User: The target is a DUF2867 domain-containing protein: MPPNNPNFIAPNVDLVSSYDTLDYFDLQSISLPKNITALAAWDGVMSEPLPLLSTAFRVRDFISAKFGVKKIGGFSGARHENLTAGDKIDFFLIEKIDPNILTLTARDKHLDVMTCVTTTKEKTGSVLEITSSVVTHNLFGKIYMLPVGVFHRIIVKQMLKRVRRKMQRA
The starting minibinder is: SEAARELERMLEEAYERAKDDEDKALALMAVLVGAYPDLLQAKEAGGYSEESERDIEEMIAIVLRIFRRTVRLFQ

Modelled complex:
């Protein structure tokens, strides 16, 4: 029986659907000098202060005032303690949380998104991997993903570099 | 339109601050990616005046243009 995942995807990595049915897939990894839990890696990235925050609010308020558009997702920056599967981090549902894996999903009428953060212990340090998968459900979802996919690949690369940089400073 | 020009001015100012600062460039992309689905959703919903619908289209074009310029900062 052929596997649903290609050989380059570790067997423990979660995808939102079978690999051959995905509309978007991204897998990036980085070597770290120390071991870290998947949740700690996520927290390290997501708790950084965002520059241009005033610009973000001005643009959001401008569009909302003009068109009355509802906010689409948010990032709280809240600390994450004692989390278990079924809990939420911002707009993400925690599907799985263990020391070496964090699987987050967000599903709606346009698309299903999954982010799977894994850490693998090595002889000297660890490997942090972020695997992202999306299935779109309609034309809106497909058009939405065109620029979002480009941004996502860039942001994941920068997130991985930031985690490593923080560990080197510690 | 006047609204589209104001949005363009805000984003161009942010781009000028971001082009020499990788963290700000990343933040600007996040702003643009946040604005894009809002505008796309407004376009799909419809029910606005013809002027407002043209504004939505113009704003989407502005957001995508500045997004492409910002992406080039990482190439």
């Amino acid at each position: 029986m052929p596997p649903n995942n290609p050989n380059f995807i570790a067997p423990n990595v979660d995808l939102v659907s079978s690999y051959d049915t995905l509309d978007y897939f991204d897998l990036q990894s980085i070597s770290l000098p120390k071991n870290i839990t998947a949740l700690a890696a996520w927290d390290g990235v997501m708790s950084e202060p965002l520059p241009l925050l005033s610009t973000a609010f001005r643009v959001r308020d401008f569009i909302s005032a003009k068109f009355g558009v509802k906010k689409i997702g948010g990032f709280s920056g809240a600390r994450h303690e004692n989390l278990t599967a079924g809990d939420k981090i911002d707009f993400f549902l925690i599907e799985k949380i263990d020391p070496n894996i964090l699987t987050l999903t967000a599903r709606d009428k346009h698309l299903d998104v999954m982010t799977c953060v894994t850490t693998t212990k090595e002889k000297t340090g660890s490997v942090l991997e972020i695997t992202s998968s999306v299935v779109t459900h309609n034309l809106f979802g497909k058009i939405y993903m065109l620029p979002v996919g480009v941004f996502h690949r860039i942001i994941v690369k920068q997130m991985l570099k930031r985690v490593r940089r923080k560990m080197q400073r510690a | 339109s006047e609204a589209a020009r104001e949005l363009e001015r805000m984003l161009e100012e942010a781009y000028e601050r971001a082009k020499d600062d990788e963290d700000k460039a990343l933040a600007l992309m996040a702003v643009l990616v946040g604005a894009y689905p809002d505008l796309l959703q407004a376009k799909e919903a419809g029910g606005y005046s013809e002027e407002s619908e043209r504004d939505i289209e113009e704003m989407i074009a502005i957001v995508l243009r500045i997004f492409r310029r910002t992406v080039r900062l990482f190439q």
Where do they meet?

Reply: The binder's three helices cover a largely helical, hydrophobic site. One side includes target L52, V59, F62, I63 and F67. The other runs from target F140 through Y144, P147 and F151 to R162. All structures and binding effects here are computed, not measured.

User: What does F67A in the binder do?

Reply: Predicted binding is about unchanged. Binder F67, in helix 3, lies against target P147, V150 and F151, while alanine reaches only F151. The ring appears dispensable, but the starting design remains the current lead.

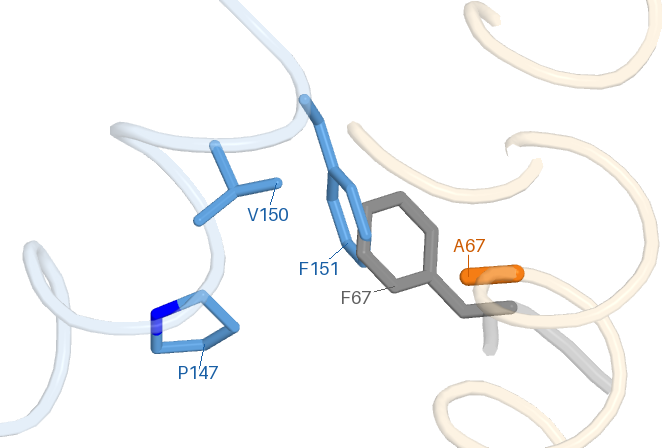
Binder F67A beside target P147, V150 and F151, with the old side chain gray, the new one orange and target residues blue. Here and below, any dashes link polar atoms that lie close in one sampled model; the text counts only contacts that most of the models share.

User: What about R68F?

Reply: Predicted affinity rises. The helix 3 arginine has no steady partner on the target, whereas phenylalanine rests on target P147. An aromatic face against proline plausibly buries more nonpolar surface. This candidate becomes the current lead.

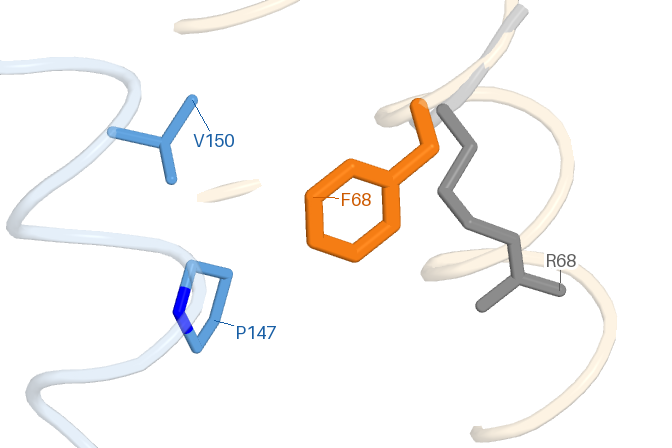
Binder R68F near target P147 and V150.

User: And adding R17K with F74L?

Reply: That brings a large predicted loss. In helix 1, lysine keeps arginine's faint contact with target L52 but not with T55. In helix 3, leucine loses the ring's packing against target I154 and Q158. Shorter reach may be the problem, though this candidate cannot separate the two substitutions. Neither is kept.

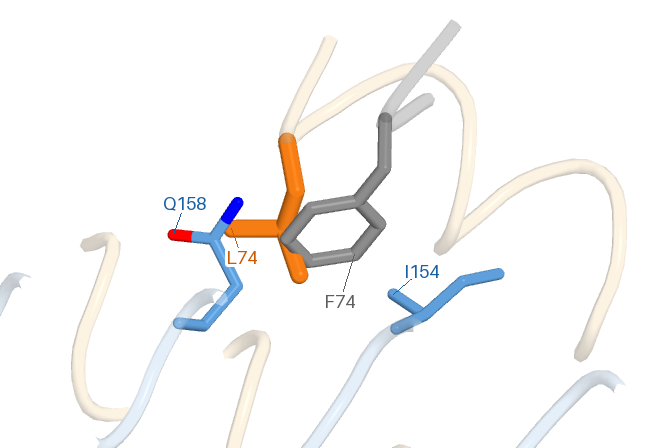
Binder F74L near target I154 and Q158.

User: How does A27G fare?

Reply: It is predicted to be neutral, so the current lead stands. The helix 2 alanine sits against target P51 and L52, while glycine only grazes those and L50. The methyl group seems to contribute little at this target loop.

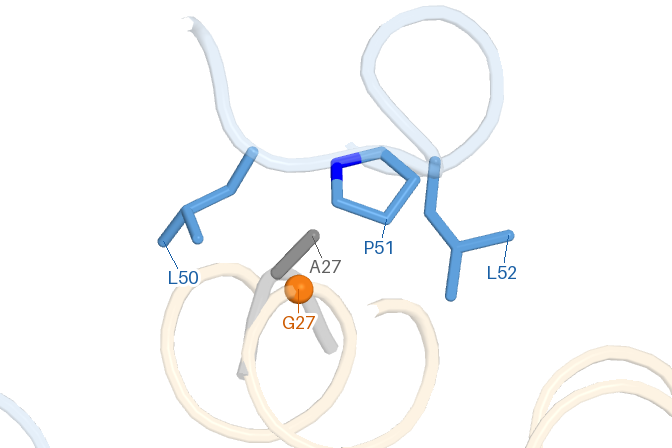
Binder A27G beside target L50, P51 and L52.

User: What if the binder takes D38F and F67Y together?

Reply: Predicted binding is sharply reduced, and both are dropped. In helix 2, F38 keeps aspartate's contact with target V69 and adds K71. Binder Y67 hydrogen-bonds to the backbone of target P147 and F151 but no longer packs against V150. Burying a hydroxyl or removing a charge could be costly, but the contacts do not clearly explain the loss.

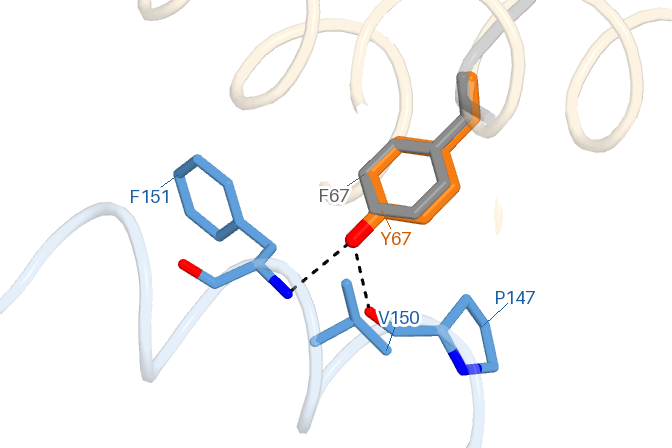
Binder F67Y with target P147, V150 and F151.

User: What about L28F with S52T?

Reply: Predicted affinity stays about level, so neither is carried forward. Binder position 28, in helix 2, only brushes target L52 with either side chain. In helix 3, threonine settles against target F67 more than serine does, while the salt bridge from binder D55 to target K66 disappears. These small changes may offset each other.

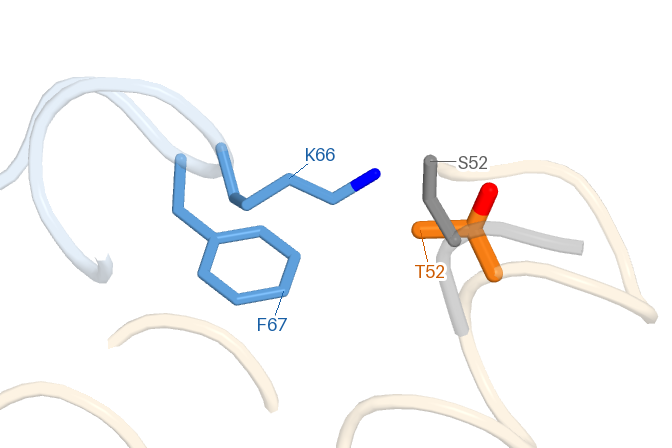
Binder S52T near target K66 and F67.

User: And L39H?

Reply: It is predicted to be strongly deleterious and is set aside. The helix 2 leucine nestles against target I63 and F67. With histidine the binder shifts its pose, and this residue merely skims target D108. Distant contacts go too, including the salt bridge from binder D23 to target R162. A polar ring probably suits that hydrophobic patch poorly.

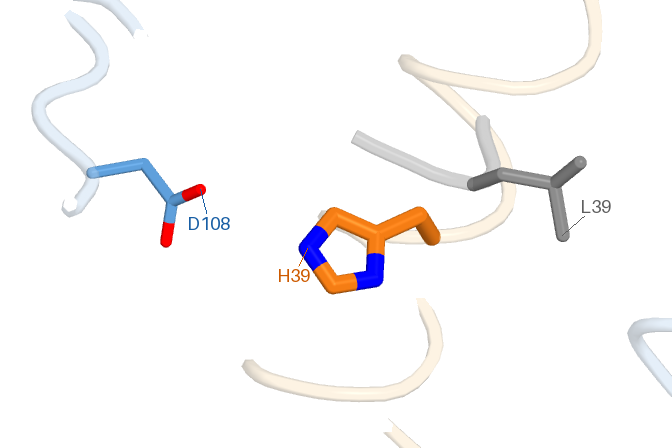
Binder L39H near target D108, with the old binder laid onto the new pose.

User: What happens with L26Y?

Reply: Predicted affinity falls steeply, so leucine stays. From helix 2 it contacts target I155 and Q158, and tyrosine extends that to M159 and R162. However, binder L40 loses target I143, and binder V71 loses target V150. The bulkier side chain may disturb the fit elsewhere even as it touches more locally.

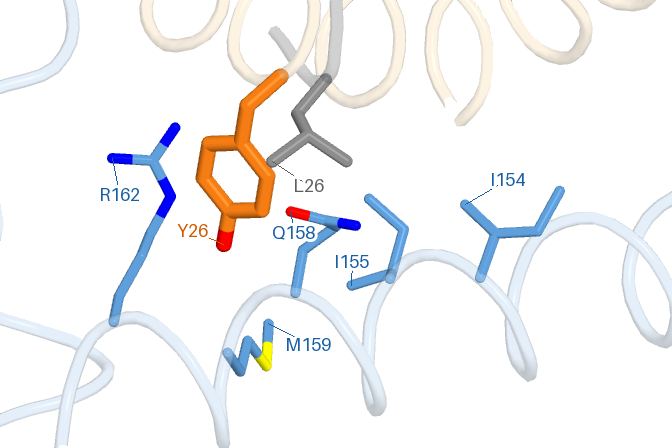
Binder L26Y among target I154, I155, Q158, M159 and R162.

User: How about A30W with I56V?

Reply: The pair is expected to hurt badly and is not kept. Binder A30, in helix 2, touches target F151, whereas tryptophan reaches M46, F75, I155 and M159. Binder Y36 also loses its hydrogen bond to the backbone of target I143. In helix 3, position 56 meets target F67 either way. Crowding by tryptophan is plausible, but this candidate does not isolate it.

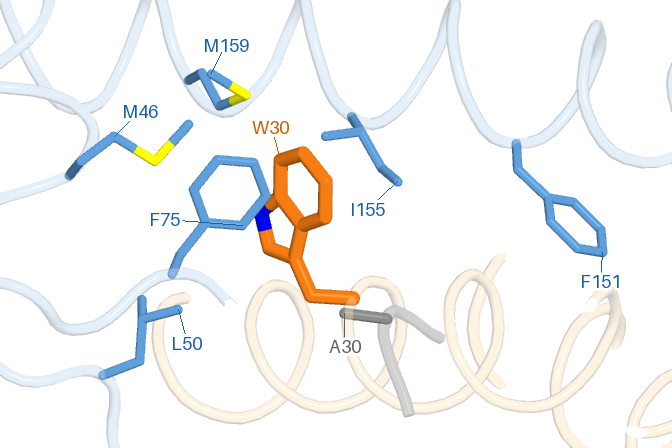
Binder A30W among target M46, F75, F151, I155 and M159.

User: And E6K with F74L?

Reply: The predicted loss is large, and the current lead holds. Binder position 6, in helix 1, lies on target F62 with either charge. L74 loses target I154 and scarcely reaches Q158. Both candidates containing F74L fare poorly, which suggests that the ring matters, although each carries a second substitution.

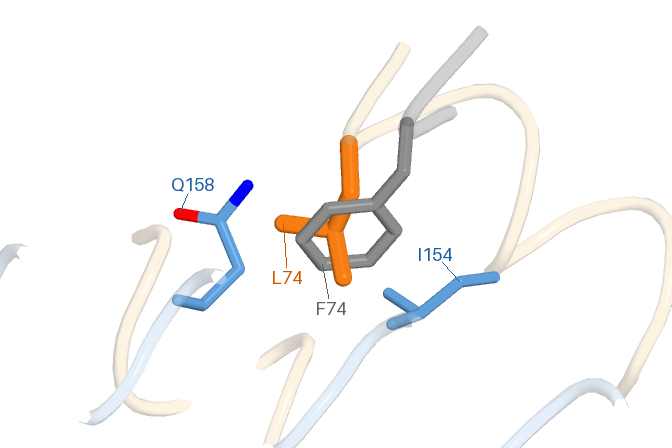
Binder F74L beside target I154 and Q158.

User: What does Y36W do?

Reply: Predicted binding is improved. Both rings, in helix 2, pack against target I143, Y144 and P147, but the hydrogen bond moves from the backbone of I143 to that of Y144. The broader indole may cover this surface better while still donating a hydrogen bond. Y36W joins R68F in the current lead.

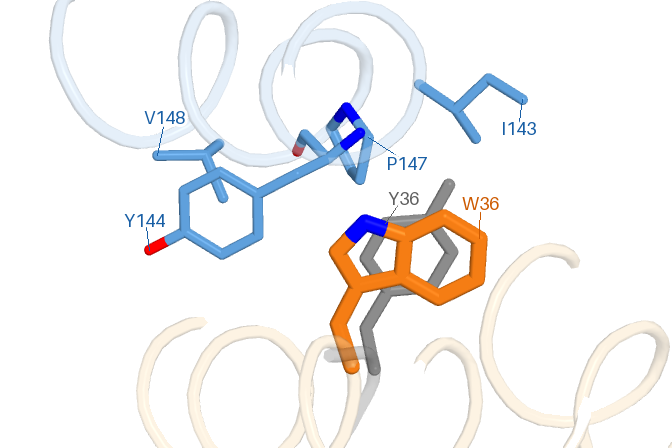
Binder Y36W with target I143, Y144, P147 and V148.

User: How does V71A compare?

Reply: It leaves predicted binding essentially unchanged. The helix 3 valine rests against target V150 and I154, which alanine hardly reaches. That packing seems to matter little, and the current lead keeps valine.

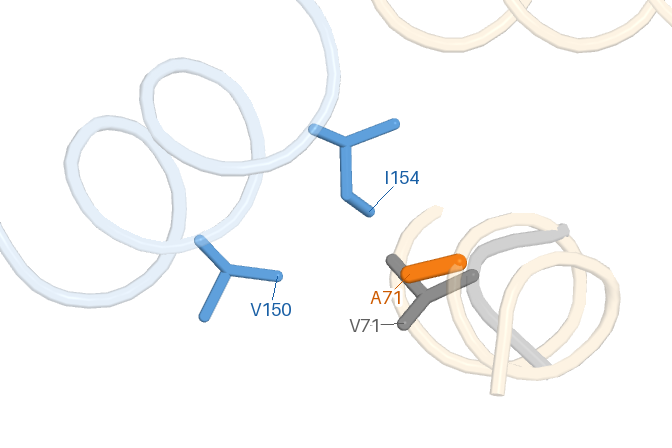
Binder V71A near target V150 and I154.

User: What about L7F with A27G?

Reply: Together they are predicted to be beneficial, and both enter the current lead. In helix 1, leucine contacts target F62, while phenylalanine spans F62 and I63. Glycine again loosens contact with target P51 and L52. Since A27G alone is neutral in an earlier background, the added hydrophobic coverage from L7F is the likelier cause.

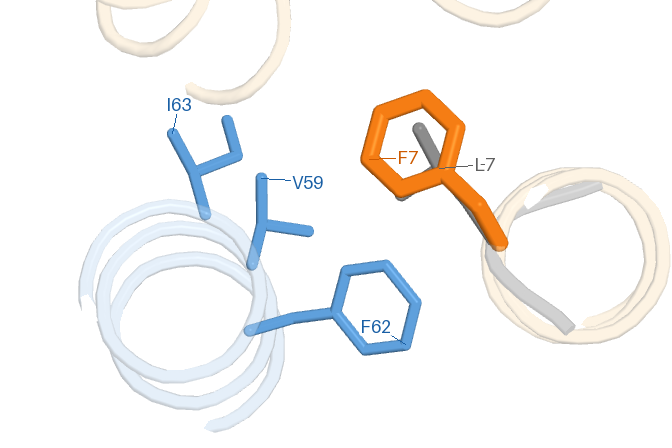
Binder L7F beside target V59, F62 and I63.

User: And I56V on its own?

Reply: This substitution is predicted to be neutral and is not adopted. Valine preserves isoleucine's contact with target F67 despite being smaller. That points to A30W as the likely source of the earlier paired loss, though the background now differs.

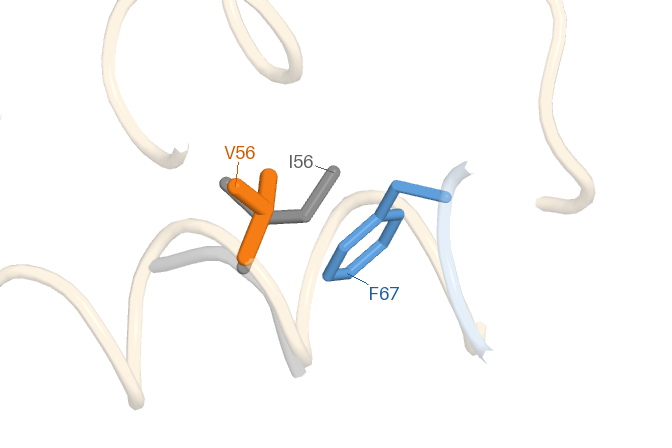
Binder I56V next to target F67.

User: What comes of A3L with D38L?

Reply: Predicted affinity holds about steady, so the current lead stays. In helix 1, L3 packs against target F62 and K66, which alanine only brushes. L38 keeps target V69 and adds R60, I63 and I72. The contacts do not explain why this extra packing brings no predicted gain.

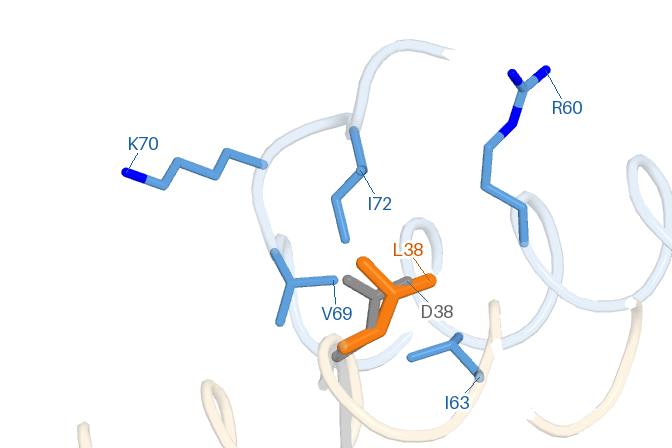
Binder D38L among target R60, I63, V69, K70 and I72.

User: Which design is best overall?

Reply: The one carrying L7F, A27G, Y36W and R68F. Its predicted binding is greatly improved over the start, and its interface is modelled with confidence.
Its sequence is: SEAAREFERMLEEAYERAKDDEDKALGLMAVLVGAWPDLLQAKEAGGYSEESERDIEEMIAIVLRIFFRTVRLFQ

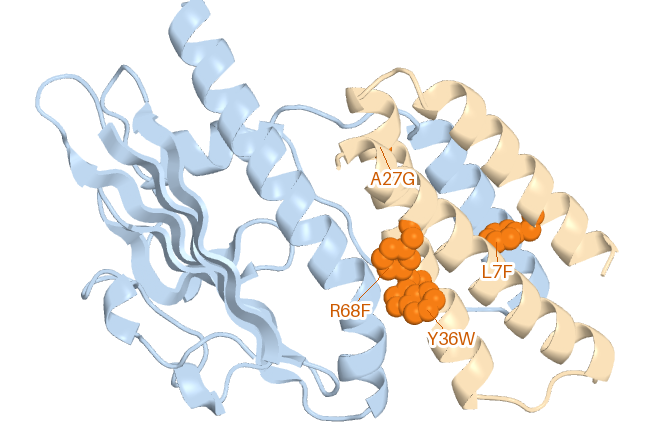
The final complex, with the target pale blue, the binder pale orange and side chains that differ from the start as orange spheres.

User: So what does this target want from a binder?

Reply: The predictions favor aromatic side chains at particular binder positions: tryptophan at 36 against target Y144 and P147, phenylalanine at 68 near target P147 and V150, and probably phenylalanine at 7 against target F62 and I63. They also favor keeping leucine at 39 by target I63, leucine at 26 by target I155, and probably phenylalanine at 74 and a small residue at 30.

Binder positions 27, 56, 67 and 71 each tolerate a smaller side chain. The predictions disfavor histidine at 39, tyrosine at 26, probably tryptophan at 30, and the combination of D38F and F67Y. Touching more of this target does not by itself raise predicted affinity, so added bulk appears useful only where it fits.